# Side-chain recognition between a minibinder and the flavin reductase RutF

The target was the NADH-FMN oxidoreductase RutF, a flavin reductase of the DIM6/NTAB family from Hyphomicrobiales.

Target sequence: MDQTAAAAIDPKLFRNVMSRFASGVTVVAVQTENGVRAMTANAFLSGSLNPPLTVVSVAKRAHMHPVLSEAKTYSISFLAREQEDLSNLFAGRKVEGAKAEFFDFHGAPALEGALAHIALTPHDVHECGDHSLFLGEVRGMQAKGGTPLLYYASAYHHLATEPESTTHKVANFW

Starting minibinder: MTEEELRARARRILEEGIRLELANSFGAGRVEAVEDALGEEAADAFLDAQDVPASEQEGRYDRLVDFLLDALRRRQQ

This is the structural model for those sequences.
């Protein structure tokens, strides 16, 4: 029995529509025997308070998928506005001179300088089409001051907050 | 095709994949771009080649370009 044509959404339309849901940007990181593995991701949501769970959606064909599938701990770091270069680095773009530093945070490698850190242990993994949903139970979390790196319409953005006495270097991303 | 042209082609494949990944936030665009350009066997090998430590991440882009260049050379023969 075949799937109906009603499920045949244009991939370009799908991406365009989903890009309108503004988000922060995260880096997911795992300590392995051969060093830290990390990937930029924005398919993140809080899942539950009791128990405290997060969800990250990762493509089955992403290099981090097998790494997360075998992880005993992992972290999610919410990027600060100043960390666009690190976002690009862990998304696989060529970036000169980007320096990523990780520190141990409740047994997971957390990215230095981020707005917030969440340390996780695997709770469950669910298939989600061409992705898996990785549910993690929170083992530690912290937040720092600063403003987030934002992602909207396939571009990076920054928060304009009240009562912001803005510095005005560059308002756009060229 | 010259070496310079093959390298430019390798970069375009990689950049298209990265653009797709960032645009949809779901993380498989590079492997798909390689599969579209070079077929399933190359895409599978490319997936394996992406797995590097964070400390080596800055060099990964150039190594993946070299990987794709090598694959393009083989198809030219």
């Amino acid at each position: 029995m075949d799937q109906t044509a009603a499920a045949a959404i244009d991939p370009k339309l799908f991406r365009n529509v989903m890009s309108r849901f503004a988000s922060g940007v995260t880096v997911v990181a795992v300590q392995t025997e051969n060093g830290v593995r990390a990937m930029t991701a924005n398919a993140f949501l809080s899942g539950s308070l009791n128990p405290p769970l997060t969800v990250v959606s990762v493509a089955k064909r992403a290099h981090m998928h097998p790494v997360l599938s075998e992880a005993k701990t992992y972290s999610i770091s919410f990027l600060a506005r100043e960390q666009e270069d690190l976002s690009n680095l862990f998304a696989g773009r060529k970036v000169e001179g980007a320096k990523a530093e990780f520190f141990d945070f409740h047994g997971a490698p957390a990215l230095e300088g981020a707005l917030a850190h969440i340390a996780l242990t695997p709770h469950d993994v669910h298939e989600c089409g061409d992705h898996s949903l990785f549910l993690g139970e929170v083992r530690g979390m912290q937040a720092k001051g600063g403003t987030p790196l934002l992602y909207y319409a396939s571009a990076y953005h920054h928060l304009a907050t009240e009562p912001e006495s803005t510095t005005h270097k560059v308002a756009n991303f060229w | 095709m010259t070496e310079e042209e093959l390298r430019a082609r390798a970069r375009r494949i990689l950049e298209e994949g990265i653009r797709l990944e960032l645009a949809n936030s779901f993380g498989a665009g590079r492997v798909e771009a390689v599969e579209d350009a070079l077929g399933e066997e190359a895409a599978d090998a490319f997936l394996d080649a992406q797995d590097v430590p964070a400390s080596e991440q800055e060099g990964r882009y150039d190594r993946l370009v070299d990987f794709l260049l090598d694959a393009l050379r083989r198809r030219q023969q």

All structures and binding outcomes here were predicted by a computer model, and none was measured in an experiment.

## Contacts with target R93, K94 and R37

The first variant combined E32G, V52I and Y61L in the binder. Y61, in helix 4, had packed against target R93 and K94, while E32 only grazed target R15 and R61, and V52 target V36 and R37. The variant ranked far worse than the starting design. The model could not place it reliably. Losing the aromatic ring, or putting a flexible glycine in helix 2, could have been responsible.

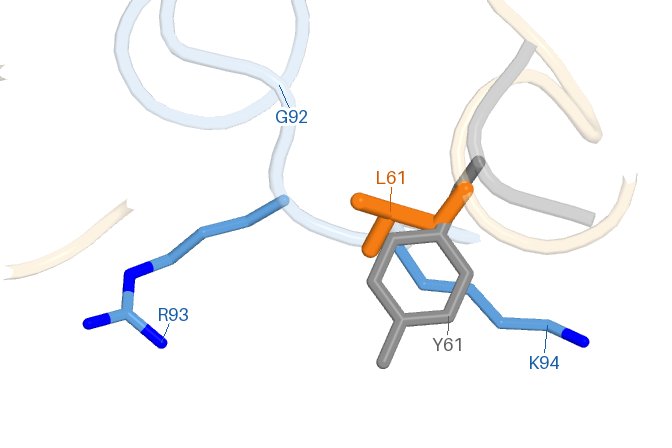
Y61L, laid onto the earlier design's pose beside target G92, R93 and K94, with the old side chain gray, the new one orange and target residues blue. The close-ups each come from a single predicted structure, whose polar contacts are dashed; only those that persist from model to model count as bonds in the text.

D51Y, made alone, replaced a binder loop aspartate that lay against target R37 and formed a salt bridge with it. Binding was predicted to be far weaker, and no dependable pose emerged. Tyrosine is bulky and uncharged, so the site probably favored a compact partner for the arginine's positive charge.

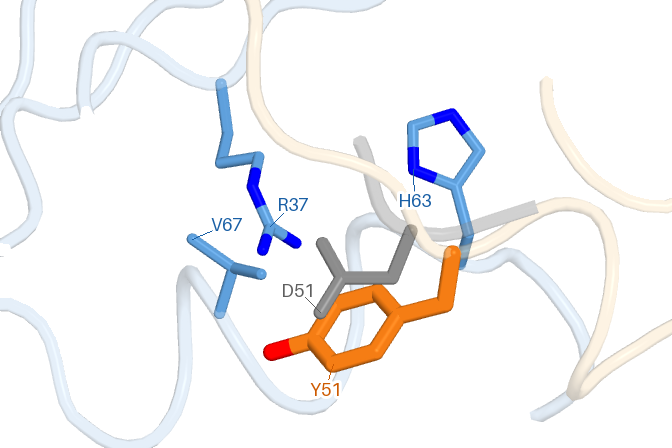
D51Y near target R37, H63 and V67.

## The loop beside target Y151 and H131

A23M, R30I and D51L came next. The backbone of binder A23 had hydrogen-bonded to target Y151, R30 had bonded to the backbone of target A91, and D51 had paired with target R37. This variant scored below the starting design. M23 kept the backbone bond and reached target R15 and N16, and binder L22 gained contact with target Y151. However, I30 only brushed target A91, and L51 lay against target H63 instead of R37. The added packing apparently did not repay the lost polar interactions.

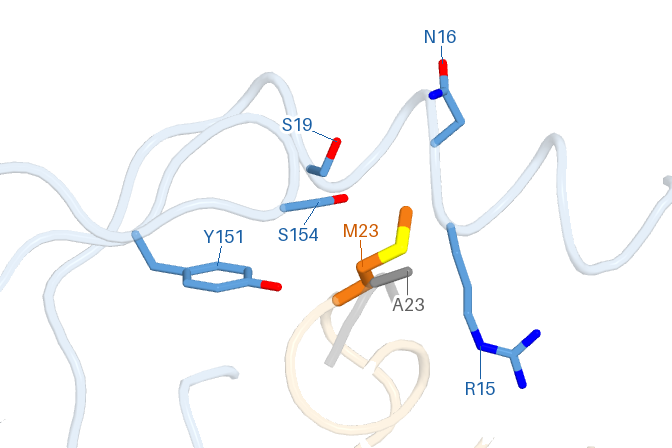
A23M among target R15, N16, S19, Y151 and S154.

Another variant paired F26Y with V52L, at a position that made little contact. Binder F26 had rested on target H131, its backbone hydrogen-bonding to that residue and to the backbone of target A59. The pair was predicted to bind worse. Y26 packed on target A43 and H131 and kept the A59 bond, but not the bond to H131. Binder L22 traded target R93 for Y151, and E58 lost its bond to target G97. The larger ring may have displaced the loop, though V52L was not tested separately.

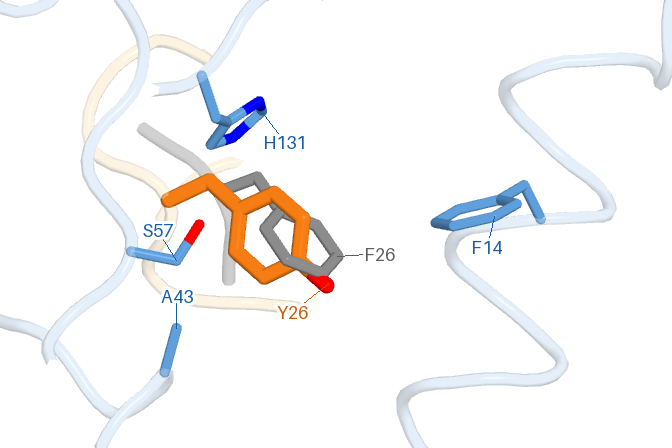
F26Y with target F14, A43, S57 and H131.

## The face at target F90 and the edge at target R61

A23H was tried with A54I and Q57G. Besides the bond from binder A23 to target Y151, this affected helix 4. There A54 had nestled against target V36, F90 and F102, with a backbone bond to V36, and Q57 had packed on target L89 and F90 and bonded to the L89 backbone. The variant ranked worse, and its placement was uncertain. Isoleucine may have overfilled the alanine's space, or glycine may have loosened the helix.

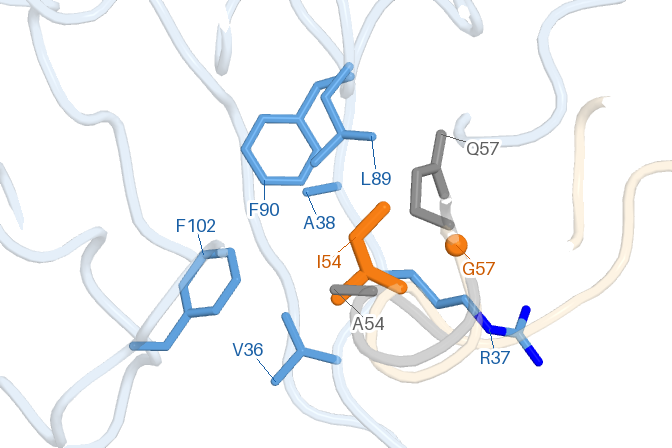
A54I and Q57G facing target V36, L89, F90 and F102.

E35V, P53W and E58W altered the binder's salt bridge to target R61, its packing on target R37 and its hydrogen bond to the backbone of target G97, respectively. Together they were predicted to be severely damaging. Without a credible pose, the cause was unclear, although removing acidic groups while adding large indole rings could have upset both charge and shape complementarity.

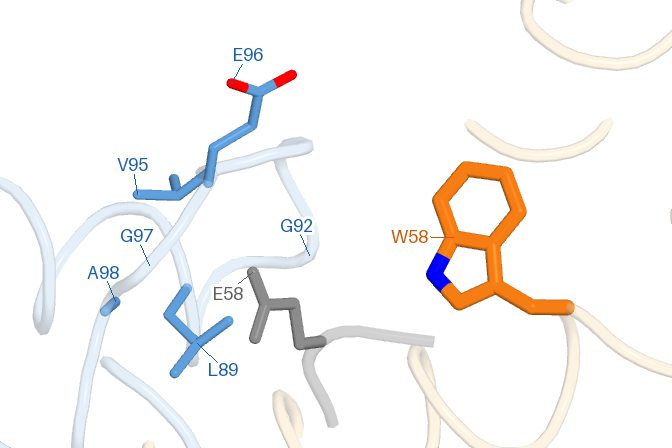
E58W, laid onto the earlier design's pose, near target L89, V95, E96 and G97.

R30Y and A43E changed the binder arginine bonded to the backbone of target A91 and an alanine at the fringe of target R61. The combination scored below the best design so far, still the starting one. Y30 preserved the hydrogen bond and E43 made a salt bridge with target R61, while binder L22 lost contact with target R93. These contacts did not readily explain the decline.

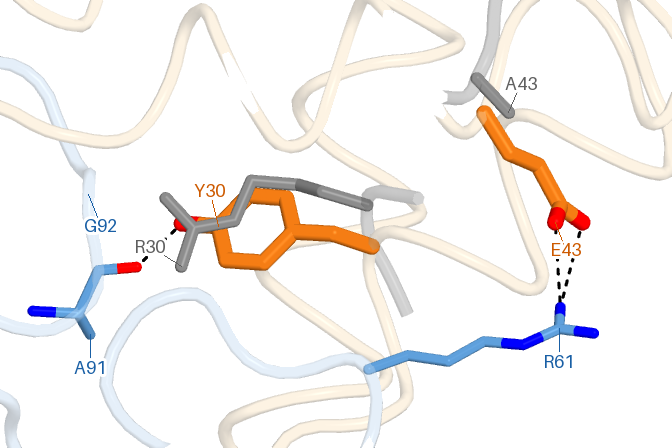
R30Y and A43E with target R61, A91 and G92.

## Around target R15, R37 and G97

N24Q and P53Q replaced binder loop residues that had packed on target R15 and R37, respectively. This variant was predicted to bind more weakly, and it settled into no trustworthy pose. Proline restricts the backbone, so its removal may have relaxed the turn leading into helix 4.

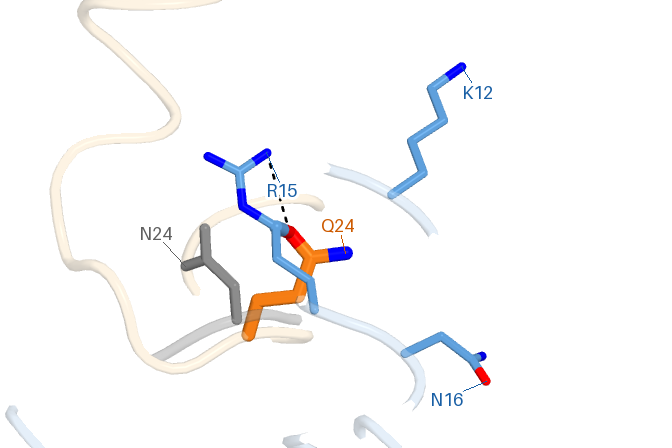
N24Q near target K12, R15 and N16.

E58F on its own exchanged the binder glutamate bonded to the backbone of target G97 for an aromatic residue. It ranked worse and left the binding geometry unresolved. A phenyl ring cannot replace a carboxylate as the partner of a backbone amide, and its bulk may also have suited this edge poorly.

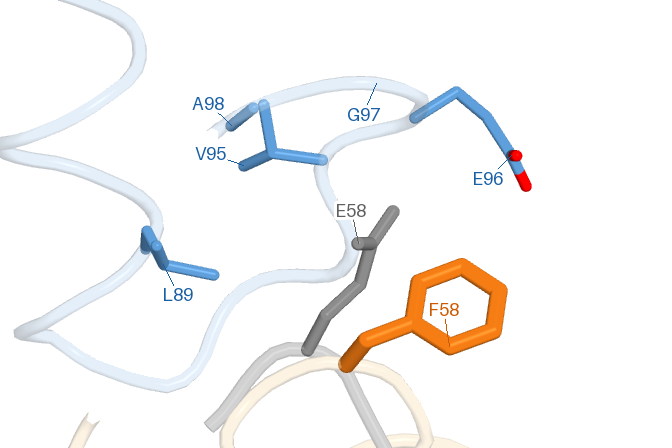
E58F beside target L89, V95, E96, G97 and A98.

N24Q was then made alone, lengthening the binder amide that touched target R15. It was predicted to be tolerated, with essentially no change in rank. Q24 packed on target F14 and R15 and hydrogen-bonded to R15, while binder F26 lost its bond to target H131, perhaps an even exchange. This pointed to P53Q, alone or in combination, as the source of the earlier pair's decline.

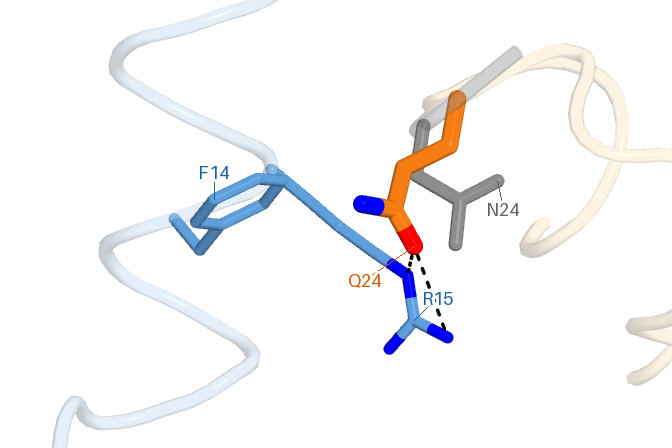
N24Q with target F14 and R15.

## The basic rim and its neighbors

E15N, P53F and Y61F were introduced together. Binder E15 had formed a salt bridge with target R93, P53 had touched target R37, and Y61 had lain along target R93 and K94. The variant scored far below the best design so far and could not be positioned with confidence. Any of the substitutions might have contributed, but this was another decline that accompanied replacement of P53.

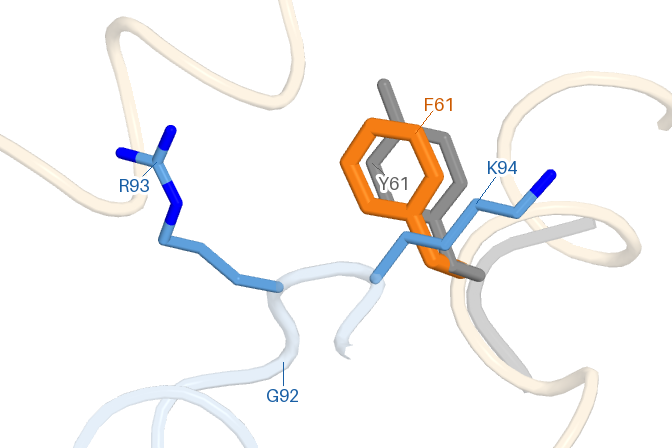
Y61F beside target G92, R93 and K94.

The next variant carried L20Q, A54M and E58M. Binder L20 had packed on target R15, A54 on target V36, F90 and F102, and E58 had bonded to target G97. It was predicted to bind worse, with no well-defined complex. The result was consistent with limited room at position 54 and a preference for glutamate at 58, without isolating either.

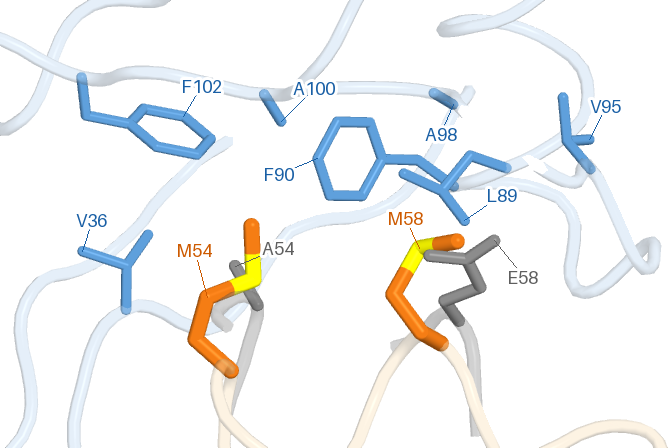
A54M and E58M near target V36, L89, F90, V95 and F102.

L20F enlarged the binder residue resting on target R15, and the accompanying E35K reversed the charge that paired with target R61. The variant ranked about level with the best design so far. F20 spread across target K12 and R15. K35 put a positive charge near target R61, but binder E40 took over the salt bridge, which may have cushioned the reversal. Binder E15 lost its pairing with target R93.

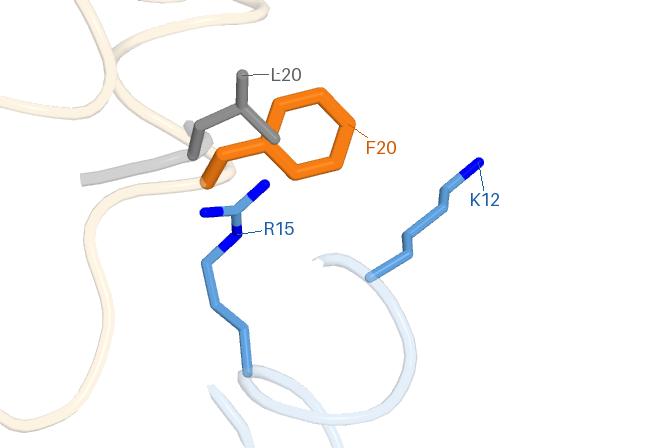
L20F against target K12 and R15.

## The contacts at target A59, L89 and A91

F26T removed the binder ring that packed on target H131, while V52Y enlarged a residue that skimmed target V36 and R37. Predicted binding was about unchanged. T26 kept the backbone bond to target A59, packed on target S57 and H131, and hydrogen-bonded to H131. Y52 stayed peripheral. Binder S25 gained backbone bonds to target N42, and L22 traded target R93 for Y151. The ring at position 26 therefore seemed dispensable.

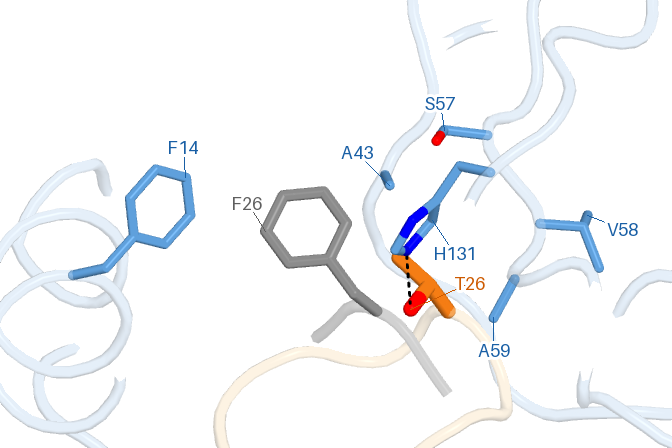
F26T among target F14, A43, S57, A59 and H131.

Q57A alone shortened the binder residue that packed on target L89 and F90 and bonded to the L89 backbone. The variant was predicted to bind more tightly and became the best design so far. A57 kept the packing without the hydrogen bond, even as binder L22 lost contact with target R93 and F26 lost its bond to target H131. Alanine probably supplied enough nonpolar surface while favoring the helix, neither of which the glycine tried earlier would have done.

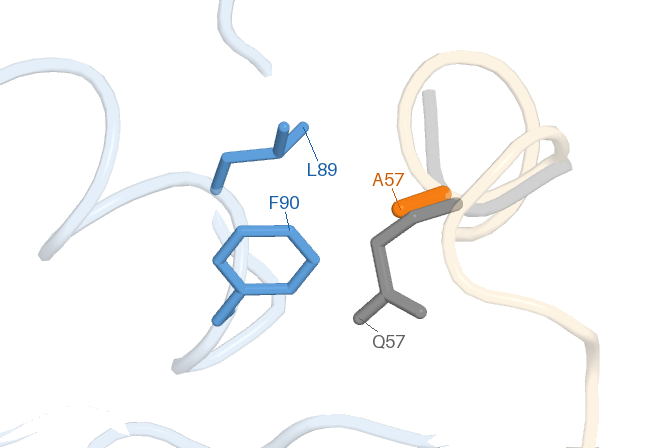
Q57A against target L89 and F90.

A23E and F26G were added to that design, in which binder A23 only grazed target R15, and F26 packed on target A43 and S57 while bonding to the A59 backbone. The variant scored above its parent, and both substitutions were carried forward. E23 packed on target R15 and S154 and hydrogen-bonded to target Y151 and S154. G26 retained the A59 bond. Binder L22 exchanged target A91 for Y156, and E58 lost contact with target E96. The carboxylate may have suited the target's hydroxyl groups, and glycine may have let the loop settle, but their contributions were not separated.

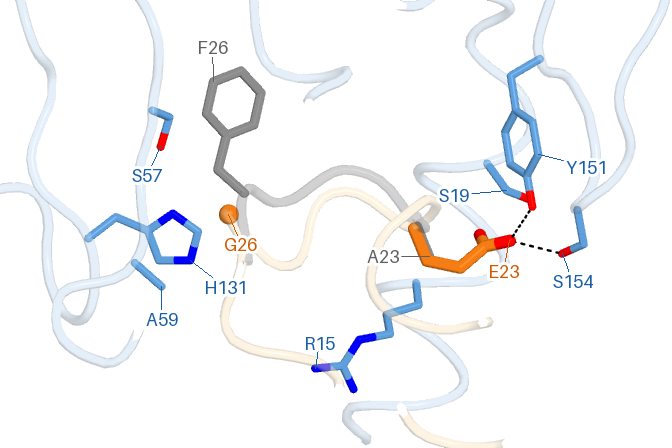
F26G and A23E with target R15, S57, A59, H131, Y151 and S154.

L20I, R30Q and G59N were built on this background. Binder L20 had packed on target R15, R30 had bonded to the backbone of target A91, and G59 had no steady target contact. The variant ranked better and was kept. I20 and Q30 preserved their predecessors' interactions, and N59 likewise made no lasting contact. Binder L22 gained packing on target T40 and N42 and a backbone bond to N42. Closer seating of the loop may have helped, though no single substitution could be credited.

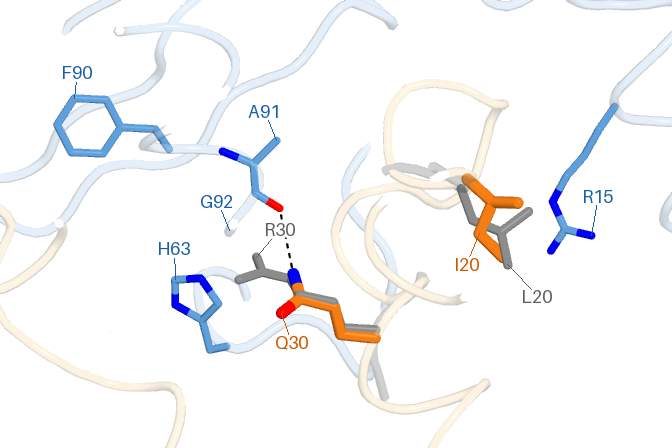
R30Q and L20I with target R15, H63, F90, A91 and G92.

## What the target favored

That last variant was the best overall. It carried L20I, A23E, F26G, R30Q, Q57A and G59N, had a confidently modelled interface, and was predicted to bind far better than the starting design.

Final minibinder: MTEEELRARARRILEEGIRIELENSGGAGQVEAVEDALGEEAADAFLDAQDVPASEAENRYDRLVDFLLDALRRRQQ

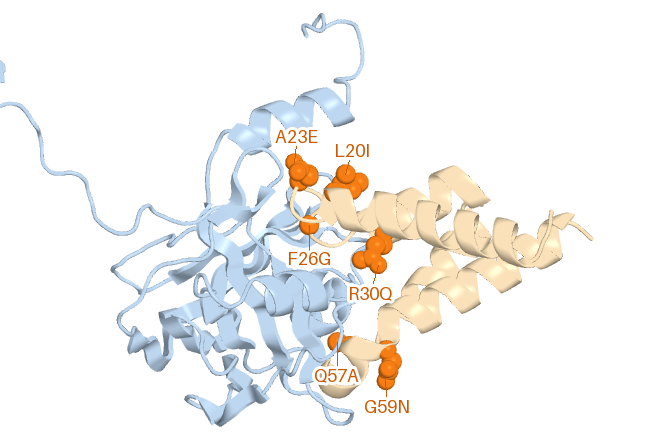
The final complex, with the target pale blue, the binder pale orange and side chains that differ from the start as orange spheres.

The predictions favored a closely fitted binder loop, with nonpolar L22 against target T40, A41, N42, Y151 and Y156, and E23 hydrogen-bonding to target Y151 and S154. Position 26 bonded to target A59 through its backbone and needed no large side chain. At position 30, glutamine offered a neutral donor to the backbone of target A91.

On helix 4, they favored small, helix-forming alanines at 54 and 57 against target V36, L89, F90 and F102. Only at 57 was that preference shown by a lone substitution.

Around the rim, the favored design met basic target residues with acidic binder ones: D51 with R37, E15 with R93, D62 with K94, E32 with R15, and E35 and D44 with R61. Of these, D51 had the clearest support, while E35 appeared replaceable. Hydrophobic binder I18, I20 and Y61 packed along the same basic rim.

The predictions argued most directly against aromatic residues at binder positions 51 and 58. On the weaker evidence of combined substitutions, they also discouraged enlarging A54 or replacing P53 or Y61.